Q: The target is a DUF3019 domain-containing protein from Paraglaciecola, and the design is a 92-residue minibinder.

Target: MRVLLACLSMVLWNEVCAEELEFSWQIQPTVCVNQHVGAQCHFTLSVQVQNQRQQEYCVYVVTLSPQQLFCSSEALLQKDLTLTIDDNTSLLLKNVQGETFLQQPLSVKSTQRSTRFRVNNPWSLF

Starting design: GEEYELEEGIYPIAYIIQQNPGSDDEAIYERVEELFEQLFEEFEDDPDETYRKARELMRDSLPANMNEAGRRMMRRIMRMLERIYRRYRRRQ

This is the structural model for those sequences.
Amino acid sequence: MRVLLACLSMVLWNEVCAEELEFSWQIQPTVCVNQHVGAQCHFTLSVQVQNQRQQEYCVYVVTLSPQQLFCSSEALLQKDLTLTIDDNTSLLLKNVQGETFLQQPLSVKSTQRSTRFRVNNPWSLF
Amino acid sequence: GEEYELEEGIYPIAYIIQQNPGSDDEAIYERVEELFEQLFEEFEDDPDETYRKARELMRDSLPANMNEAGRRMMRRIMRMLERIYRRYRRRQ
Repeated sequence: MRVLLACLSMVLWNEVCAEELEFSWQIQPTVCVNQHVGAQCHFTLSVQVQNQRQQEYCVYVVTLSPQQLFCSSEALLQKDLTLTIDDNTSLLLKNVQGETFLQQPLSVKSTQRSTRFRVNNPWSLF
Repeated sequence: GEEYELEEGIYPIAYIIQQNPGSDDEAIYERVEELFEQLFEEFEDDPDETYRKARELMRDSLPANMNEAGRRMMRRIMRMLERIYRRYRRRQ
């Protein structure tokens, strides 16, 4: 009957095998629209962060180098960000050790196409 | 080609909305409606693809999780887009 006792320890389970994400987030919008190619683009975006371990983190926008926007340790955070960007970039979520956990690309798009081939654009009313 | 030209029709609409978040100004909605109608008229041979692409680009460009005014604007814009799509679809 010692064989039956060995089988009980195999019923474990568990729980230890599931890896949970330390961080997740939802960011919208991810596209900023300007009027002219190469112009600065100004927009407001919503950031929601889920931080299951309640670890301290910071959010950055990447220009020439990461620029810190805010830090938090809240389990759930909802925050609006107003950004000015001049080219495609990214938002990064990093822990206090500088390890990157999340990245979200941000795109800049223009209402005006390249002037090389556009003769008349009925869509550029502003 | 054709997909690139659709994007050029959508981004002016996204620009107006990004510059007027949560607006109740009827002139904004009248302008957006005119631009959607121009988009579907320009691409009237394929209203299904026009609608699909417009929804995709609007979703990526419109604010979400804003205050009630922003959510109300979003619902209104998306209903307008669907109404215009159904009208052009029936021309098929």

How does the design sit?

A: All structures and outcomes here are computed, with no binder made or measured. On the binder's first helix, Tyr11 and Tyr15 rest against target Val33, and Gln18 hydrogen-bonds to that strand's backbone. From the third helix, Asp60 pairs backbone to backbone with target Thr30 and Val31, and the following loop meets target Gln28.

Q: What about swapping tyrosine 11 to glutamate and glutamine 18 to tryptophan?

A: Tyr11 lies against target Val33 and Lys109, while Gln18 bonds to the target backbone at Val31 and Val33. The candidate ranks far worse, with no reliable placement. Losing both ring packing and hydrogen bonds is a plausible cause, though neither swap is isolated.

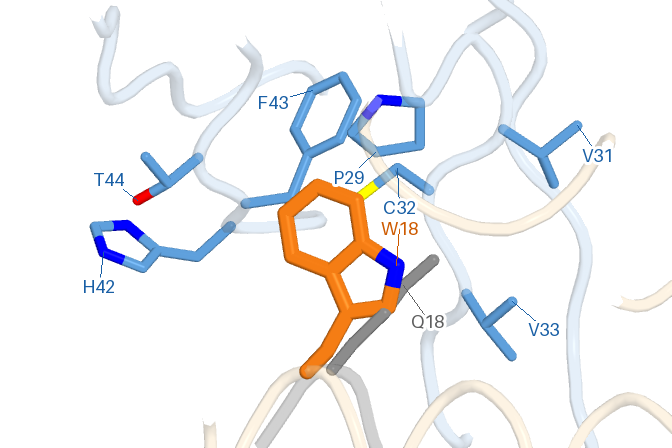
Glutamine 18 to tryptophan, overlaid on the earlier pose near target Val31, Cys32 and Val33, with the old side chain gray, the new orange and the target blue. These views use one predicted model apiece and draw its polar contacts as dashes; the text follows the consensus of the predictions, so the two can differ.

Q: And glutamate 5 to lysine?

A: Glu5 sits in a loop with no lasting target contact. The ranking is essentially unchanged, so the starting design remains the current lead. The pose shifts and Lys5 meets target Arg116, where like charges may offset any packing gain.

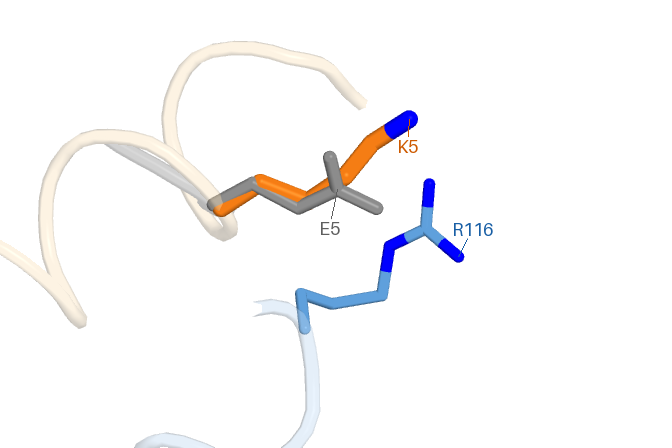
Glutamate 5 to lysine beside target Arg116, with the old binder overlaid on the new pose.

Q: What does serine 61 to alanine do?

A: Ser61, on the third helix, grazes target Pro29 and Val31. The modelled interface improves, making this the current lead. Ala61 touches them just as lightly, while binder Glu8 gains a hydrogen bond to the backbone of target Ser114. Alanine may better suit the helix and its nonpolar neighbours.

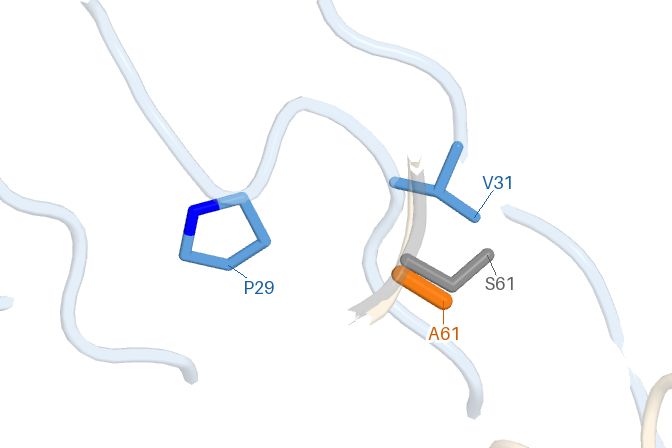
Serine 61 to alanine beside target Pro29 and Val31.

Q: How about leucine 62 to alanine with asparagine 65 to tyrosine?

A: In the loop, Leu62's backbone bonds to target Gln28, and Asn65 brushes target Ser46 and Gln78. The candidate is superior by the score, and both swaps carry forward. In a shifted pose, Ala62 keeps the bond, Tyr65 finds no steady partner, and binder Glu8 loses its new bond. These contacts don't explain the gain.

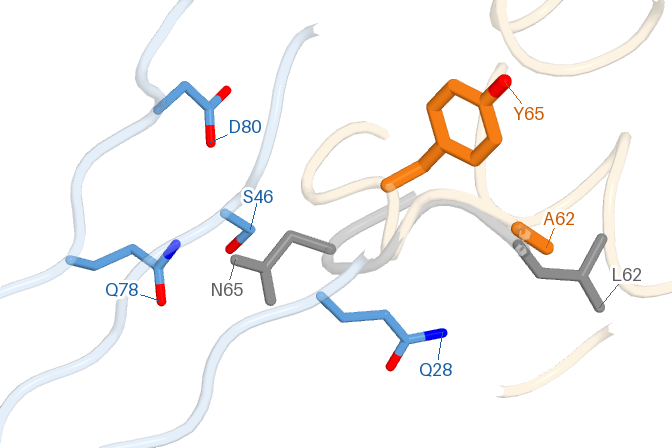
Leucine 62 to alanine and asparagine 65 to tyrosine, with target Gln28, Ser46, Gln78 and Asp80.

Q: What happens with tyrosine 11 to aspartate?

A: The ring being replaced is the one that starts against target Val33 and Lys109. This swap is predicted to destabilize the complex greatly, and no dependable pose emerges. A short, charged side chain probably cannot cover the valine and the lysine's hydrocarbon stem.

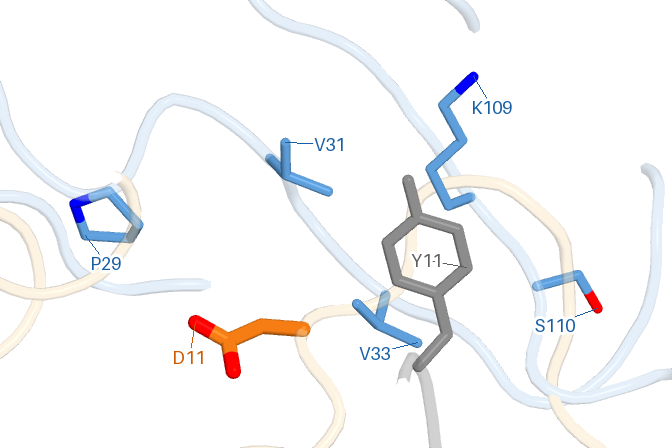
Tyrosine 11 to aspartate, overlaid on the earlier pose near target Val33, Lys109 and Ser110.

Q: And alanine 61 to serine with alanine 62 to leucine?

A: In the current lead, Ala61 presses on target Val31 and Ala62 bonds to target Gln28. The candidate ranks worse. The binder shifts and neither restored residue holds a contact, suggesting that one or both alanines help seat this segment.

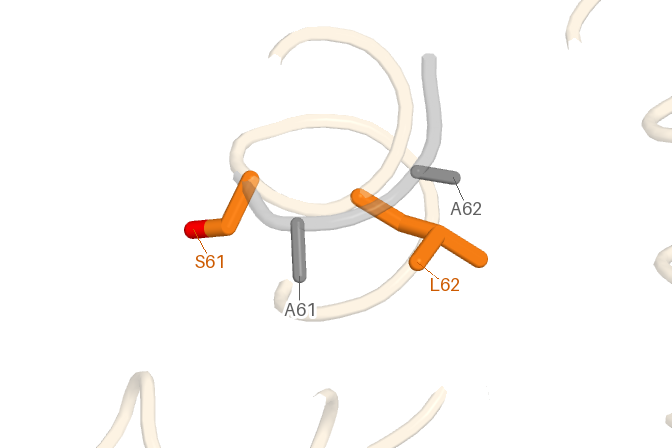
Alanine 61 to serine and alanine 62 to leucine, with the old binder overlaid on the new pose.

Q: What of alanine 61 to threonine with methionine 66 to alanine?

A: Ala61 meets target Val31, and loop residue Met66 leans on target Gln78. The ranking holds about level, and neither swap is kept. The pose moves, with Thr61 still against Val31 and Ala66 out of contact. Both may be tolerated, or their effects may cancel.

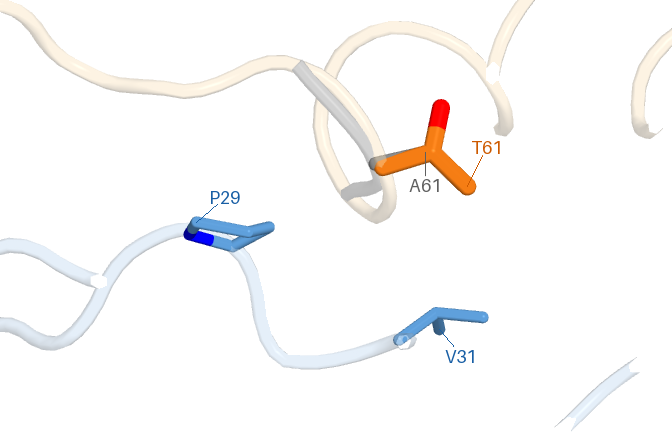
Alanine 61 to threonine near target Pro29 and Val31.

Q: How does alanine 62 to leucine fare with proline 63 to valine?

A: Ala62 bonds to target Gln28, and Pro63 skims target Gln28 and Pro29. The modelled interface deteriorates. In a shifted pose, both new residues touch only lightly and the bond is gone, although binder Glu8 settles against target Arg113. An altered loop shape could be responsible.

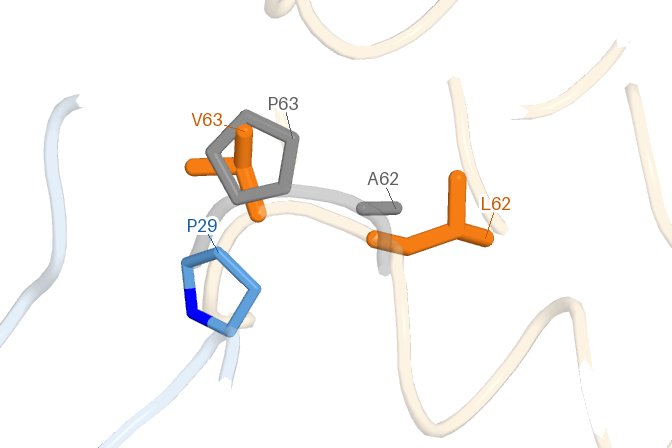
Alanine 62 to leucine and proline 63 to valine near target Pro29.

Q: What about glutamate 8 to arginine with methionine 66 to arginine?

A: Glu8, on the first helix, now grazes target Arg113 through Thr115, while Met66 rests on target Gln78. The pair is predicted to stabilize the complex and joins the current lead. Arg8 bonds to the backbone of target Gln112 and lies along Arg113. Arg66 keeps the Gln78 packing, adding a hydrogen bond to target Ser46 and a salt bridge to target Asp80. Arginine seems suited to that polar patch, but this candidate cannot divide the credit.

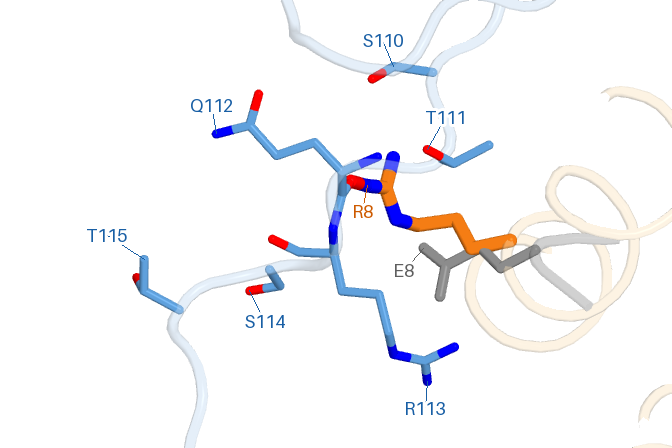
Glutamate 8 to arginine among target Gln112, Arg113 and Ser114.

Q: And tyrosine 15 to threonine with aspartate 60 to serine?

A: Tyr15 covers target Val33, Asn34, Gln35 and Thr111, hydrogen-bonding to Gln35, while Asp60 makes its backbone pairing. The candidate is far inferior by the score. Ser60 preserves the pairing, but Thr15 scarcely reaches the target, and binder Arg8 and Gln18 lose bonds to target Gln112 and Val31. The missing ring is the likelier cause, though it is not isolated.

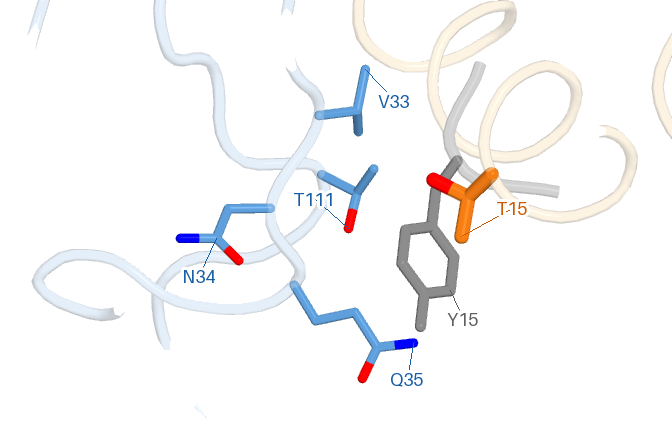
Tyrosine 15 to threonine beside target Val33, Asn34, Gln35 and Thr111.

Q: What comes of alanine 64 to valine with arginine 66 to valine?

A: In the loop, Ala64 brushes target Gln28, Pro29 and Ser46, and Arg66 engages target Ser46, Gln78 and Asp80. This ranks worse. Val64 packs against target Gln28 and Val66 against Gln78, which apparently cannot make up for arginine's hydrogen bond and salt bridge.

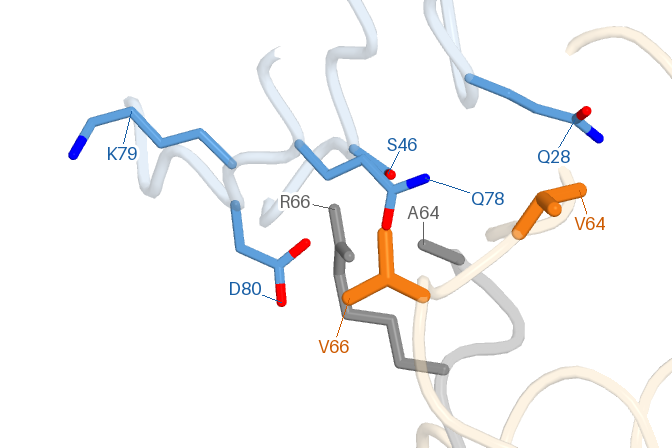
Alanine 64 to valine and arginine 66 to valine, with target Gln28, Ser46, Gln78 and Asp80.

Q: How about proline 12 to threonine with arginine 66 to lysine?

A: Pro12, in the first helix, sits on target Thr111, and Arg66 spans its polar patch. The swaps are predicted to destabilize the complex. The pose shifts, Thr12 meets target Trp123, and binder Tyr15 and Gln18 lose bonds to target Gln35 and Val33. Lys66 retains only the salt bridge, so charge alone may not suffice, though Thr12 could share the blame.

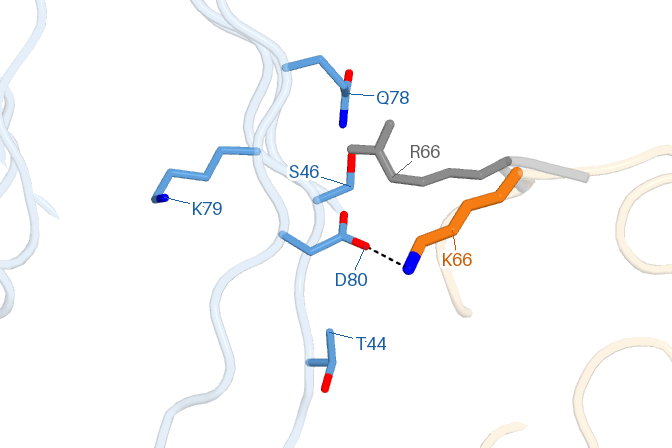
Arginine 66 to lysine near target Ser46, Gln78 and Asp80.

Q: And alanine 61 to isoleucine?

A: Ala61 now only skims target Pro29 and Val31. The modelled interface deteriorates sharply. Ile61 packs against Val31, but binder Arg8 and Tyr11 lose their packing on target Arg113 and Ser110. Bulk beside the backbone pairing may disturb how the first helix sits.

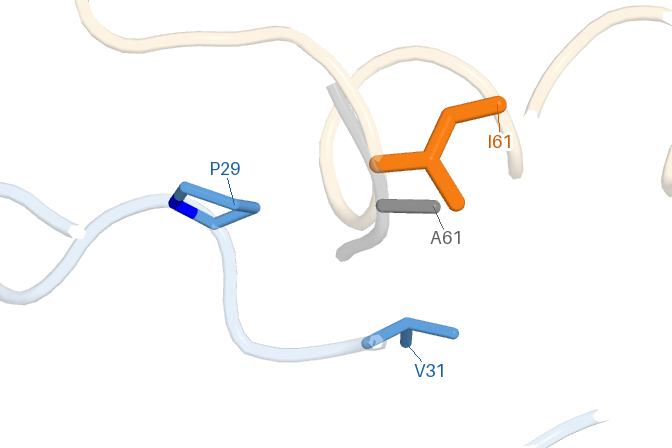
Alanine 61 to isoleucine beside target Pro29 and Val31.

Q: What about alanine 62 to isoleucine?

A: Ala62 bonds through its backbone to target Gln28. The candidate roughly ties, so the current lead stands. Ile62 keeps that bond, while packing gained on target Val31 and Val33 may balance hydrogen bonds lost by binder Tyr15 and Gln18. Size alone seems not to govern this position.

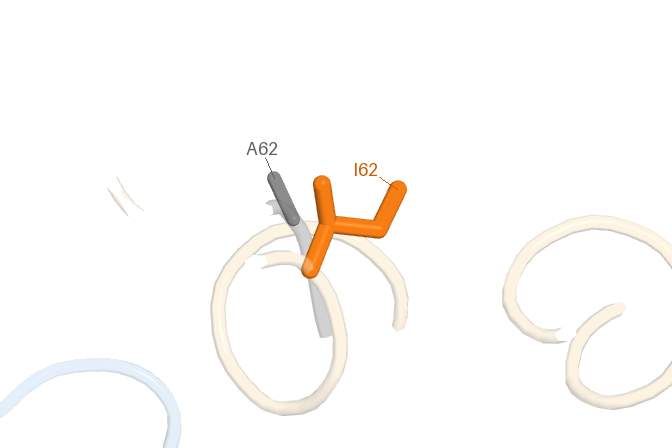
Alanine 62 to isoleucine, with the old binder overlaid on the new pose.

Q: And tyrosine 11 to histidine with alanine 62 to phenylalanine?

A: Tyr11 now lies across target Lys109, Ser110 and Thr111, and Ala62 holds target Gln28. The candidate ranks far worse and cannot be placed reliably. Histidine may be too small and polar to replace tyrosine, consistent with the acidic swaps there, but Phe62 could contribute.

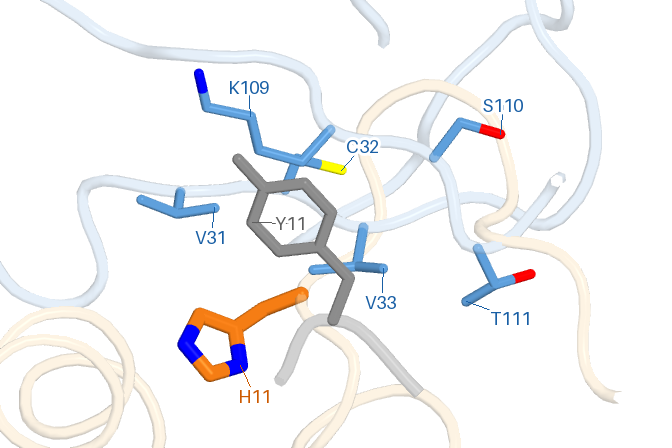
Tyrosine 11 to histidine, overlaid on the earlier pose near target Val33, Lys109, Ser110 and Thr111.

Q: What of arginine 8 to glutamate with tyrosine 65 to asparagine?

A: Arg8 contacts target Gln112 and Arg113, while Tyr65 has no steady partner. The candidate is superior by the score and becomes the current lead. Glu8 hydrogen-bonds to the backbone and side chain of target Ser114, Asn65 stays free, and binder Leu57 gains packing on target Val31. Glutamate may suit this arginine-rich target loop, hinting that Arg66 drives the earlier paired gain, though neither reversal is isolated.

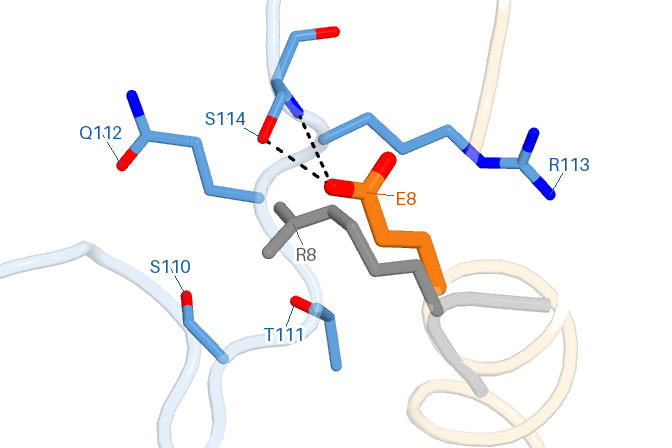
Arginine 8 to glutamate near target Gln112, Arg113 and Ser114.

Q: Which design ranks best overall?

A: That last candidate, which ranks far better than the start and has a confidently predicted interface. Its net swaps are serine 61 to alanine, leucine 62 to alanine and methionine 66 to arginine.

Final design: GEEYELEEGIYPIAYIIQQNPGSDDEAIYERVEELFEQLFEEFEDDPDETYRKARELMRDAAPANRNEAGRRMMRRIMRMLERIYRRYRRRQ

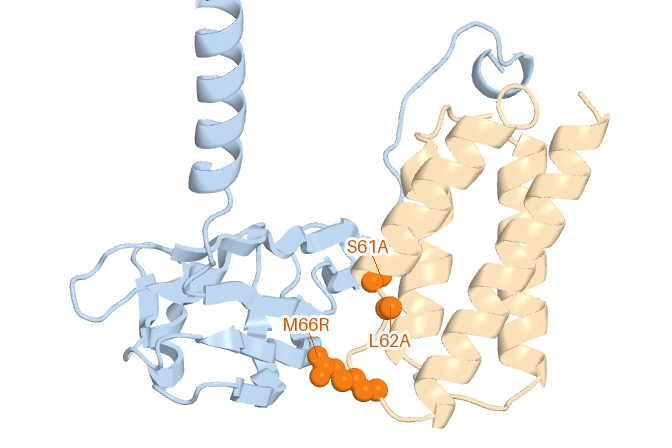
The final complex, with the target pale blue, the binder pale orange and side chains that differ from the start as orange spheres.

Q: What does this target want from a binder?

A: The predictions favor tyrosines at binder positions 11 and 15, covering the target around Lys109 and Val33, with the clearest evidence for Tyr11. They also favor hydrogen bonds to the target backbone from Thr30 to Val33, supplied by Gln18's side chain and Asp60's backbone. Position 61 does best small, as alanine. On evidence from paired swaps, they prefer alanine to leucine at 62, arginine at 66 facing target Ser46 and Gln78, and glutamate at 8 facing target Ser114. Isoleucine is tolerated at 62. The changes to avoid are small or charged replacements for the tyrosines, bulk at 61 and, less certainly, tryptophan at 18 or losing arginine's hydrogen bonding at 66.